A binder at this site has to cover exposed hydrophobic side chains on two helices while accommodating the lysines and carboxylates around them, which are costly to remove from water without a partner. The target is an HPF/RaiA family ribosome-associated protein from Bacteroidota, and the binder is a helical minibinder of 94 residues.

Target sequence: MNINIKSIHFKTDRGLEDFIDKKLQKVGKLHEGIMRGDVTLKLDNVDTPENKIAEIRLRIKGNDLLASKQSKTFEEATMLAIDALQKQLDKTKNKATSRKMKEIKNFDNTITPTDEE

Starting binder sequence: SDEDEKKKVKRLLKEVKKLLKKLERYLKLYAKGKVSDEDATKVASDVARAINDLEDRVDYVTPKEKKEAKKLRKRFSELVSILFKIITAHQAAQ

In silico complex, binder last:
């Protein structure tokens, strides 16, 4: 699986990039239909410390899967996003491709900035 | 059913708490070189799964449970930060 990591307005470190690569390559071994993973790391325009977004798109024959998570750190957001994609992949593997591939758990399930309340 | 989802929330809260204690133990072992970074990150991934499952069920969470979940999420953020500090320190030692 080809993996592309893009960061917007900040420098990523080697530890985070190595973690992302290792985890997504493992996901690719579990699901042979994945051709490409695009990772976008960006900051949300909010005043709270939970402003780090990890967005991951897996390009699969037929349909793409997308997960987006927001946290205090990119490492945490990435872990949550990768897990969300693995969950989507497990459902697709066990059942025919369904409406689930268009239903993305990023926007409505992204934690509002209430996690510190 | 709604009652089934509310039961899952209670189980997930207990599971997140248990997995966070496990992650804390694994980070100590990882810092001592007694487990691999793969072992520690696997435990962190297990916590992430349980947190995602819990947050998927926000509509079934009581206010008390939401407060508890917020504390658990904060603890996870702290432990993930520690995990990546150790990863970075081990890479720098090469």
């Amino acid at each position: 699986m080809n993996i592309n990591i893009k960061s917007i307005h900040f420098k990523t470190d080697r530890g985070l990039e190595d973690f992302i690569d290792k985890k997504l390559q493992k996901v690719g071994k579990l699901h042979e239909g994945i051709m490409r993973g695009d990772v976008t790391l960006k900051l949300d325009n909010v005043d709270t410390p939970e402003n780090k977004i990890a967005e991951i798109r897996l390009r699969i024959k037929g349909n793409d899967l997308l997960a987006s998570k927001q946290s205090k750190t990119f490492e945490e957001a990435t872990m949550l996003a990768i897990d969300a994609l693995q969950k989507q992949l497990d459902k697709t593997k066990n059942k025919a491709t369904s409406r689930k591939m268009k239903e993305i758990k990023n926007f409505d399930n992204t934690i509002t900035p209430t996690d510190e309340e | 059913s709604d009652e089934d989802e509310k039961k899952k929330v209670k189980r997930l809260l207990k599971e997140v708490k248990k997995l966070l204690k496990k992650l804390e133990r694994y980070l100590k072992l990882y810092a001592k070189g007694k487990v691999s970074d793969e072992d520690a990150t696997k435990v962190a991934s297990d916590v992430a799964r349980a947190i995602n499952d819990l947050e998927d069920r926000v509509d079934y969470v009581t206010p008390k449970e939401k407060k508890e979940a917020k504390k658990l999420r904060k603890r996870f953020s702290e432990l993930v930060s520690i995990l990546f500090k150790i990863i970075t320190a081990h890479q720098a030692a090469q």

All structures and binding effects here are model predictions, so experiments might show something different. Each trial is compared with the parent, meaning the best design up to that point.

In trial 1, N52→S, placed in helix 2 of the binder, shifts predicted binding strongly for the worse. The asparagine lies against target L80 and hydrogen bonds both to its backbone and to target D83. Serine is probably too short to do the same, though the variant has no reliable pose to confirm this.

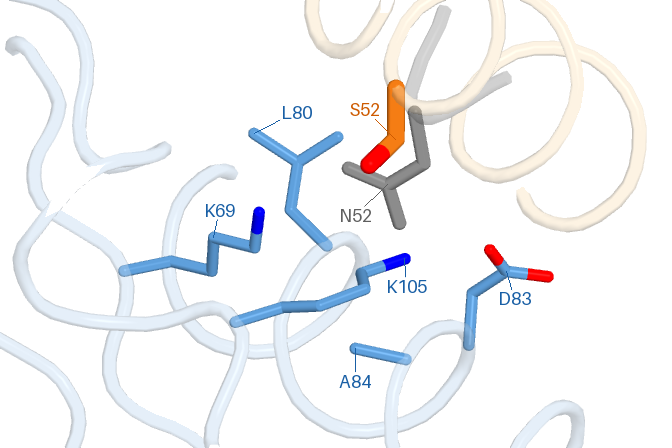
N52→S laid onto the parent's pose, with the old side chain gray, the new one orange and target residues, including K69, L80 and D83, blue. In every panel, a dashed line is a polar contact in that particular model; the text counts only contacts that most of the models share.

Trial 2 adds E38→D to helix 2, which should make binding tighter. The glutamate has no lasting partner, whereas the aspartate forms a salt bridge with target K22. The charge is the same, so the shorter side chain may simply hold it in a more useful place. D38 is carried forward.

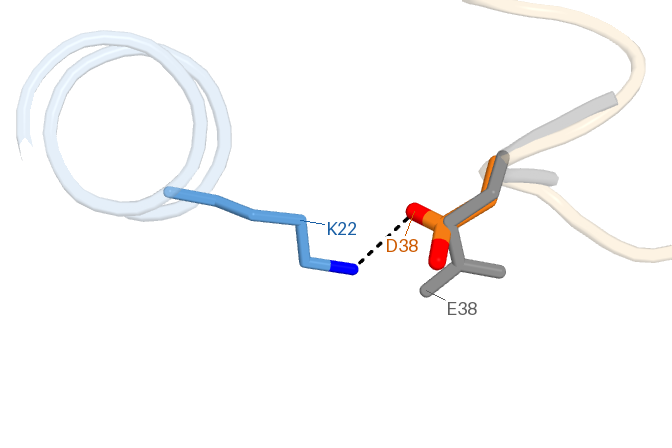
E38→D beside target K22.

Introduce R49→M in trial 3 and what you get is a steep decline in predicted binding. This helix 2 arginine rests against target D83 and pairs with its charge, while the methionine variant cannot be placed with confidence. Methionine keeps much of the length, which suggests that the charged tip is what matters.

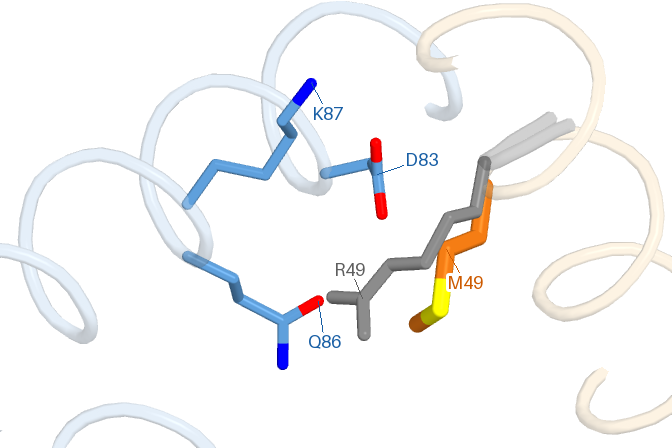
R49→M with target D83, Q86 and K87.

In the S77→H variant of trial 4, modelled recognition of the target is far poorer. The serine, on helix 3, hydrogen bonds to target E76. Histidine may be unable to reproduce that geometry, but without a dependable pose the cause stays uncertain.

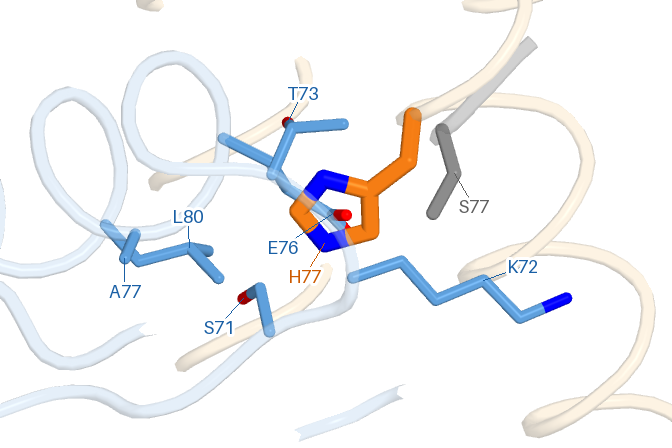
S77→H laid onto the parent's pose, near target K72, T73 and E76.

In trial 5, K74→D and L83→Y, placed together in helix 3, shift predicted binding strongly for the better. Binder K74 only grazes target K72, whereas D74 forms a salt bridge with it, despite lying near the like charge of target E50. Binder L83 hardly reaches target M79, whereas Y83 lies against target F19 and K23 and hydrogen bonds to the lysine, using both its ring and its hydroxyl.

Elsewhere, binder F76 gains contact with target L80, and binder D38 loses its bridge to target K22. Both mutations make chemical sense, but their contributions cannot be separated. Both enter the parent.

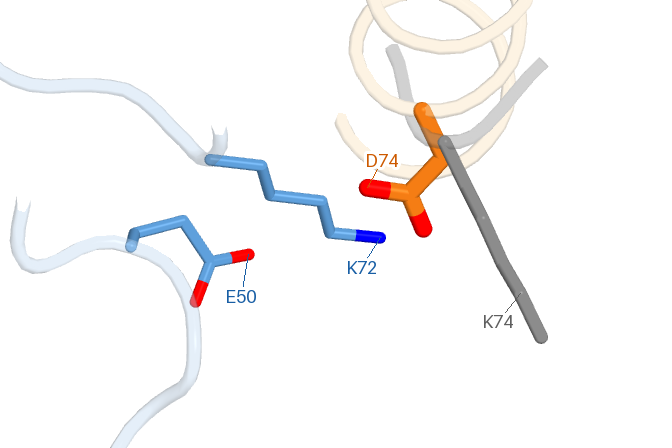
K74→D with target E50 and K72.

Adding R73→F in trial 6 should make binding much weaker. From helix 3, the arginine hydrogen bonds to target S71 and the backbone of target Q70, and forms a salt bridge with target E76. Phenylalanine can do none of this and merely brushes that glutamate. New contacts from binder E55 to target K69 and from binder Y83 to target M79 apparently do not compensate.

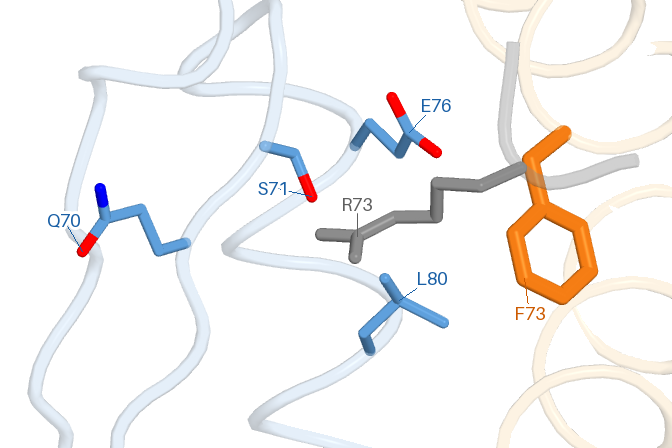
R73→F with target Q70, S71, E76 and L80.

Trial 7 introduces F76→R, and the result is a large drop in computed binding. The helix 3 phenylalanine sits against target E76 and L80, and the variant yields no trustworthy pose. Although the glutamate could attract an arginine, replacing a nonpolar ring with a charge beside the leucine probably costs more.

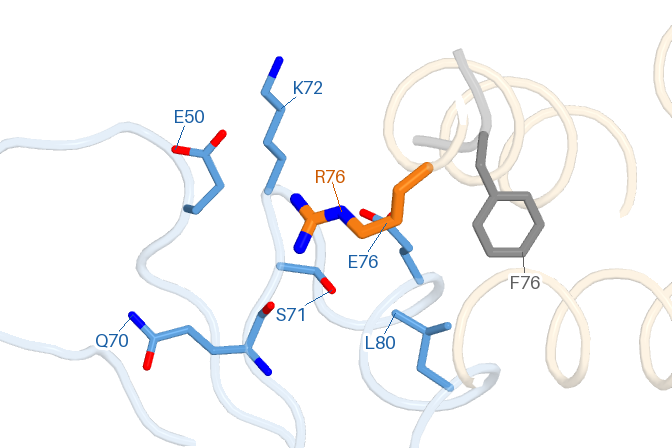
F76→R laid onto the parent's pose, with target residues including E76 and L80.

With D56→Q and R73→N in trial 8, predicted recognition is far poorer. In the parent, D56 on helix 2 pairs with target K87, and R73 links to target Q70, S71 and E76. Both replacements are neutral amides, and the variant's placement is uncertain. Losing the arginine could be enough, given trial 6, but the effect of D56→Q alone is unknown.

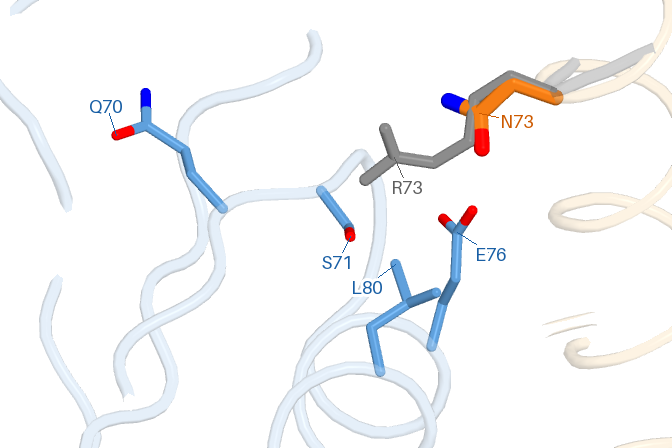
R73→N laid onto the parent's pose, with target Q70, S71, E76 and L80.

In trial 9, placing S81→N in the parent leaves predicted binding about where it is. This helix 3 serine only skims target T73 and E75, and asparagine makes no consistent contact, so there seems little to lose. The parent keeps S81.

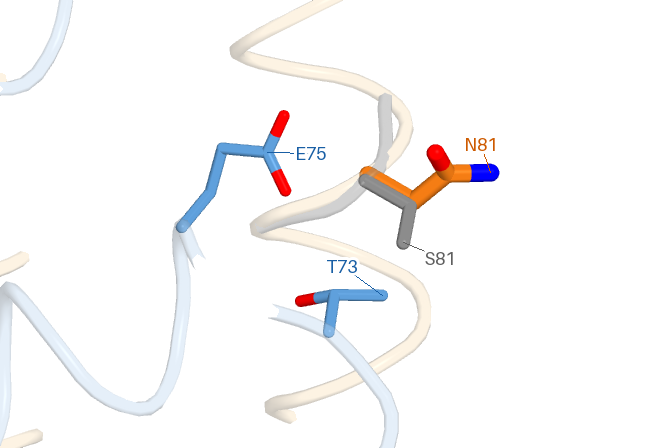
S81→N with target T73 and E75.

Trial 10 adds I87→W to helix 3, and binding is expected to be tighter. Isoleucine touches target F19 alone, while tryptophan spreads across target D18, F19 and K22. Its broad ring plausibly covers the phenylalanine together with the carbon portions of the charged neighbours. Binder D37 loses its bridge to target K22 and binder T41 its packing against target K23, but W87 joins the parent.

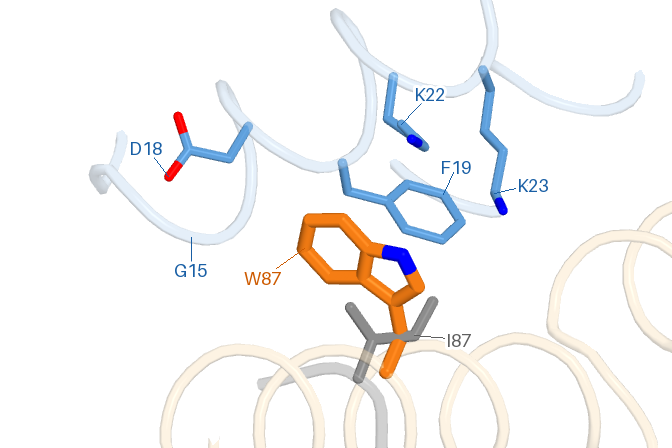
I87→W with target residues including D18, F19 and K22.

Introduce D53→L in trial 11 and you get no appreciable shift in modelled binding. The helix 2 aspartate forms a salt bridge with target K87, which leucine scarcely touches. That bridge appears dispensable, perhaps because water competes well for both charges. The parent retains D53.

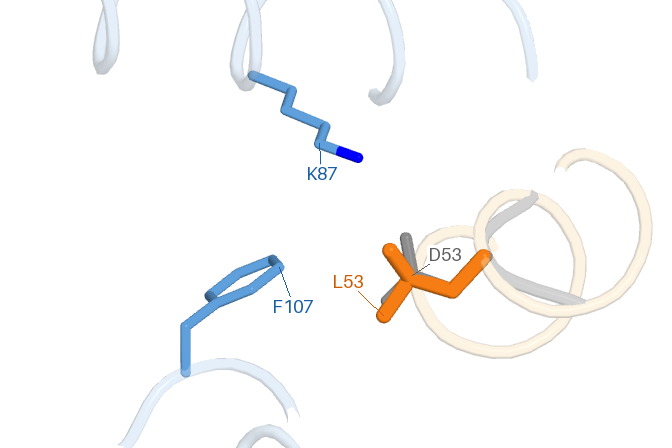
D53→L with target K87 and F107, the parent laid onto the variant's pose.

In the N52→W variant of trial 12, computed recognition is much poorer. Asparagine now hydrogen bonds to target K69, D83 and the L80 backbone, whereas tryptophan only leans on the lysine. Binder T41 also loses its hydrogen bond to target K23, and binder A48 and R49 lose their packing against target L80 and D83 respectively. The bulky ring seems to disturb the seating of helix 2.

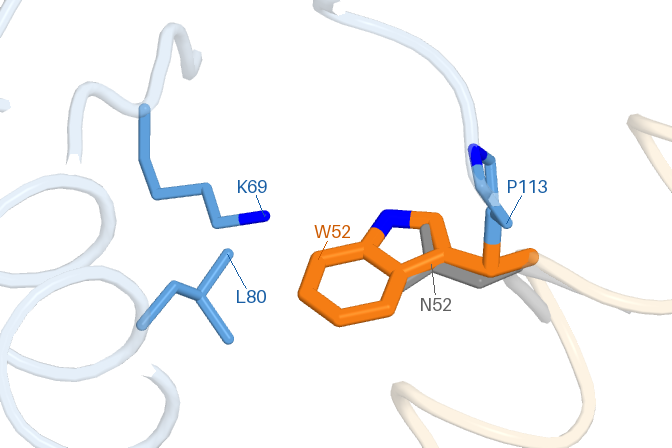
N52→W with target K69, L80 and P113, the parent laid onto the variant's pose.

In trial 13, F76→Y leaves predicted binding essentially level with the parent's. Tyrosine covers target E76 and L80 just as phenylalanine does, and binder T41 regains its packing against target K23. Set beside trial 7, this suggests that the ring is useful and the hydroxyl merely tolerated. F76 stays.

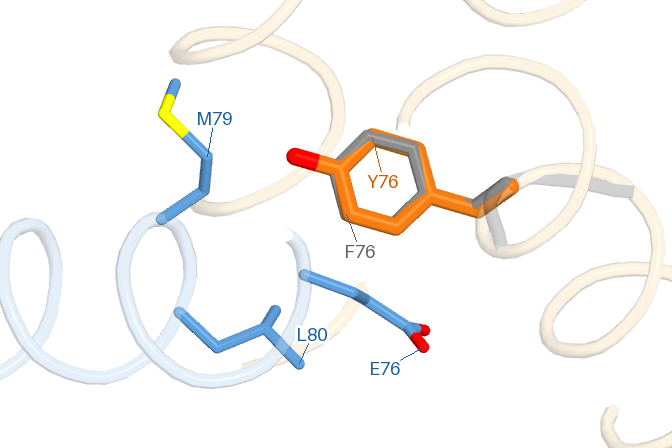
F76→Y with target E76, M79 and L80.

Adding K70→E in trial 14 should make binding little different. The helix 3 lysine pairs with target E50 but also sits near the positive charge of target K72, while glutamate finds no steady partner. Losing an attraction and a repulsion together may roughly cancel out. The parent keeps K70.

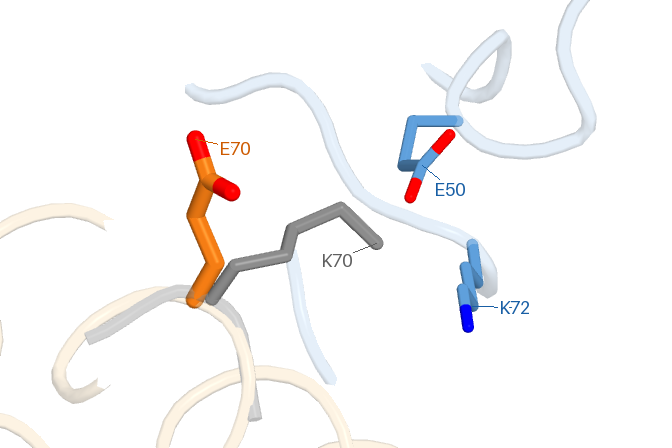
K70→E with target E50 and K72.

Trial 15 introduces S77→F and brings no real shift in predicted binding. Serine touches target K72 and hydrogen bonds to target E76. Phenylalanine lies against target K72 and T73, with a backbone hydrogen bond to E76, and binder R49 gains contact with target K87. Bulk alone therefore cannot explain the histidine result in trial 4, and the added packing may offset the lost hydroxyl. S77 is retained.

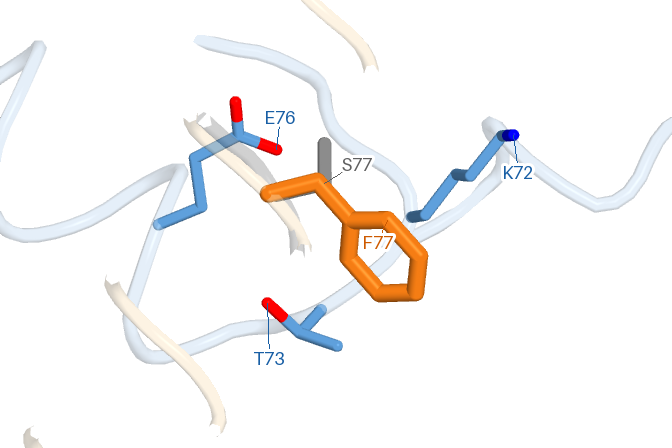
S77→F with target K72, T73 and E76.

With A48→L and D74→S in trial 16, modelled recognition is far poorer. On helix 2, the alanine fits against target L80, and leucine extends to target D83 as well. Its neighbours lose contacts, which suggests crowding: binder R49 no longer rests on target D83, binder I51 leaves target L80, and binder N52 loses its hydrogen bond to target K69.

Meanwhile, binder S74 keeps only a glancing contact with target K72 in place of the aspartate's salt bridge, and binder Q91 gains a hydrogen bond to target K22. Either mutation or both could be responsible, and neither is kept.

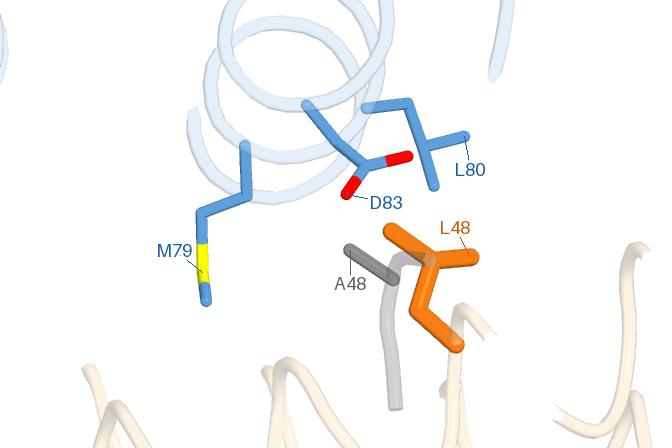
A48→L with target M79, L80 and D83.

The best design overall is the trial 10 variant, which carries E38→D, K74→D, L83→Y and I87→W. It is predicted to bind far better than the starting binder, and its interface is modelled with confidence.

Final binder sequence: SDEDEKKKVKRLLKEVKKLLKKLERYLKLYAKGKVSDDDATKVASDVARAINDLEDRVDYVTPKEKKEAKKLRDRFSELVSIYFKIWTAHQAAQ

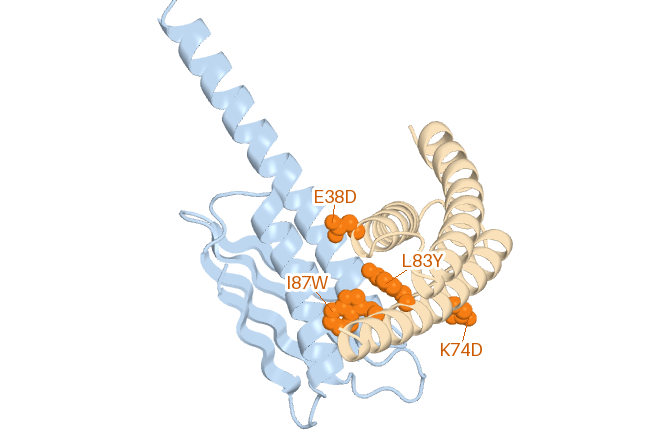
The whole final complex, with the target pale blue, the binder pale orange and the side chains that differ from the start as orange spheres.

On binder helix 2, the predictions favor a closely fitted polar centre: N52 to hydrogen bond with target K69, D83 and the L80 backbone, and a positive R49 to pair with target D83. Beside them, nonpolar A48 and I51 cover target L80. Aspartate is preferred to glutamate at binder position 38, although its partner varies and is target K26 in the final model.

On helix 3, they favor R73 for its network with target Q70, S71 and E76, and an aromatic ring, F or Y, at position 76. Target F19 is covered by binder Y83, F84 and W87, with tryptophan preferred to isoleucine at 87. Binder D74 faces target K72, but the support for D74 and Y83 applies to them as a pair.

Binder positions 53, 70 and 81 tolerate the replacements tried, and position 77 accepts serine or phenylalanine. The predictions argue against histidine at 77, a much smaller or larger residue at 52, removing the arginine at 49 or 73, putting one at 76, and enlarging A48 while neutralizing D74.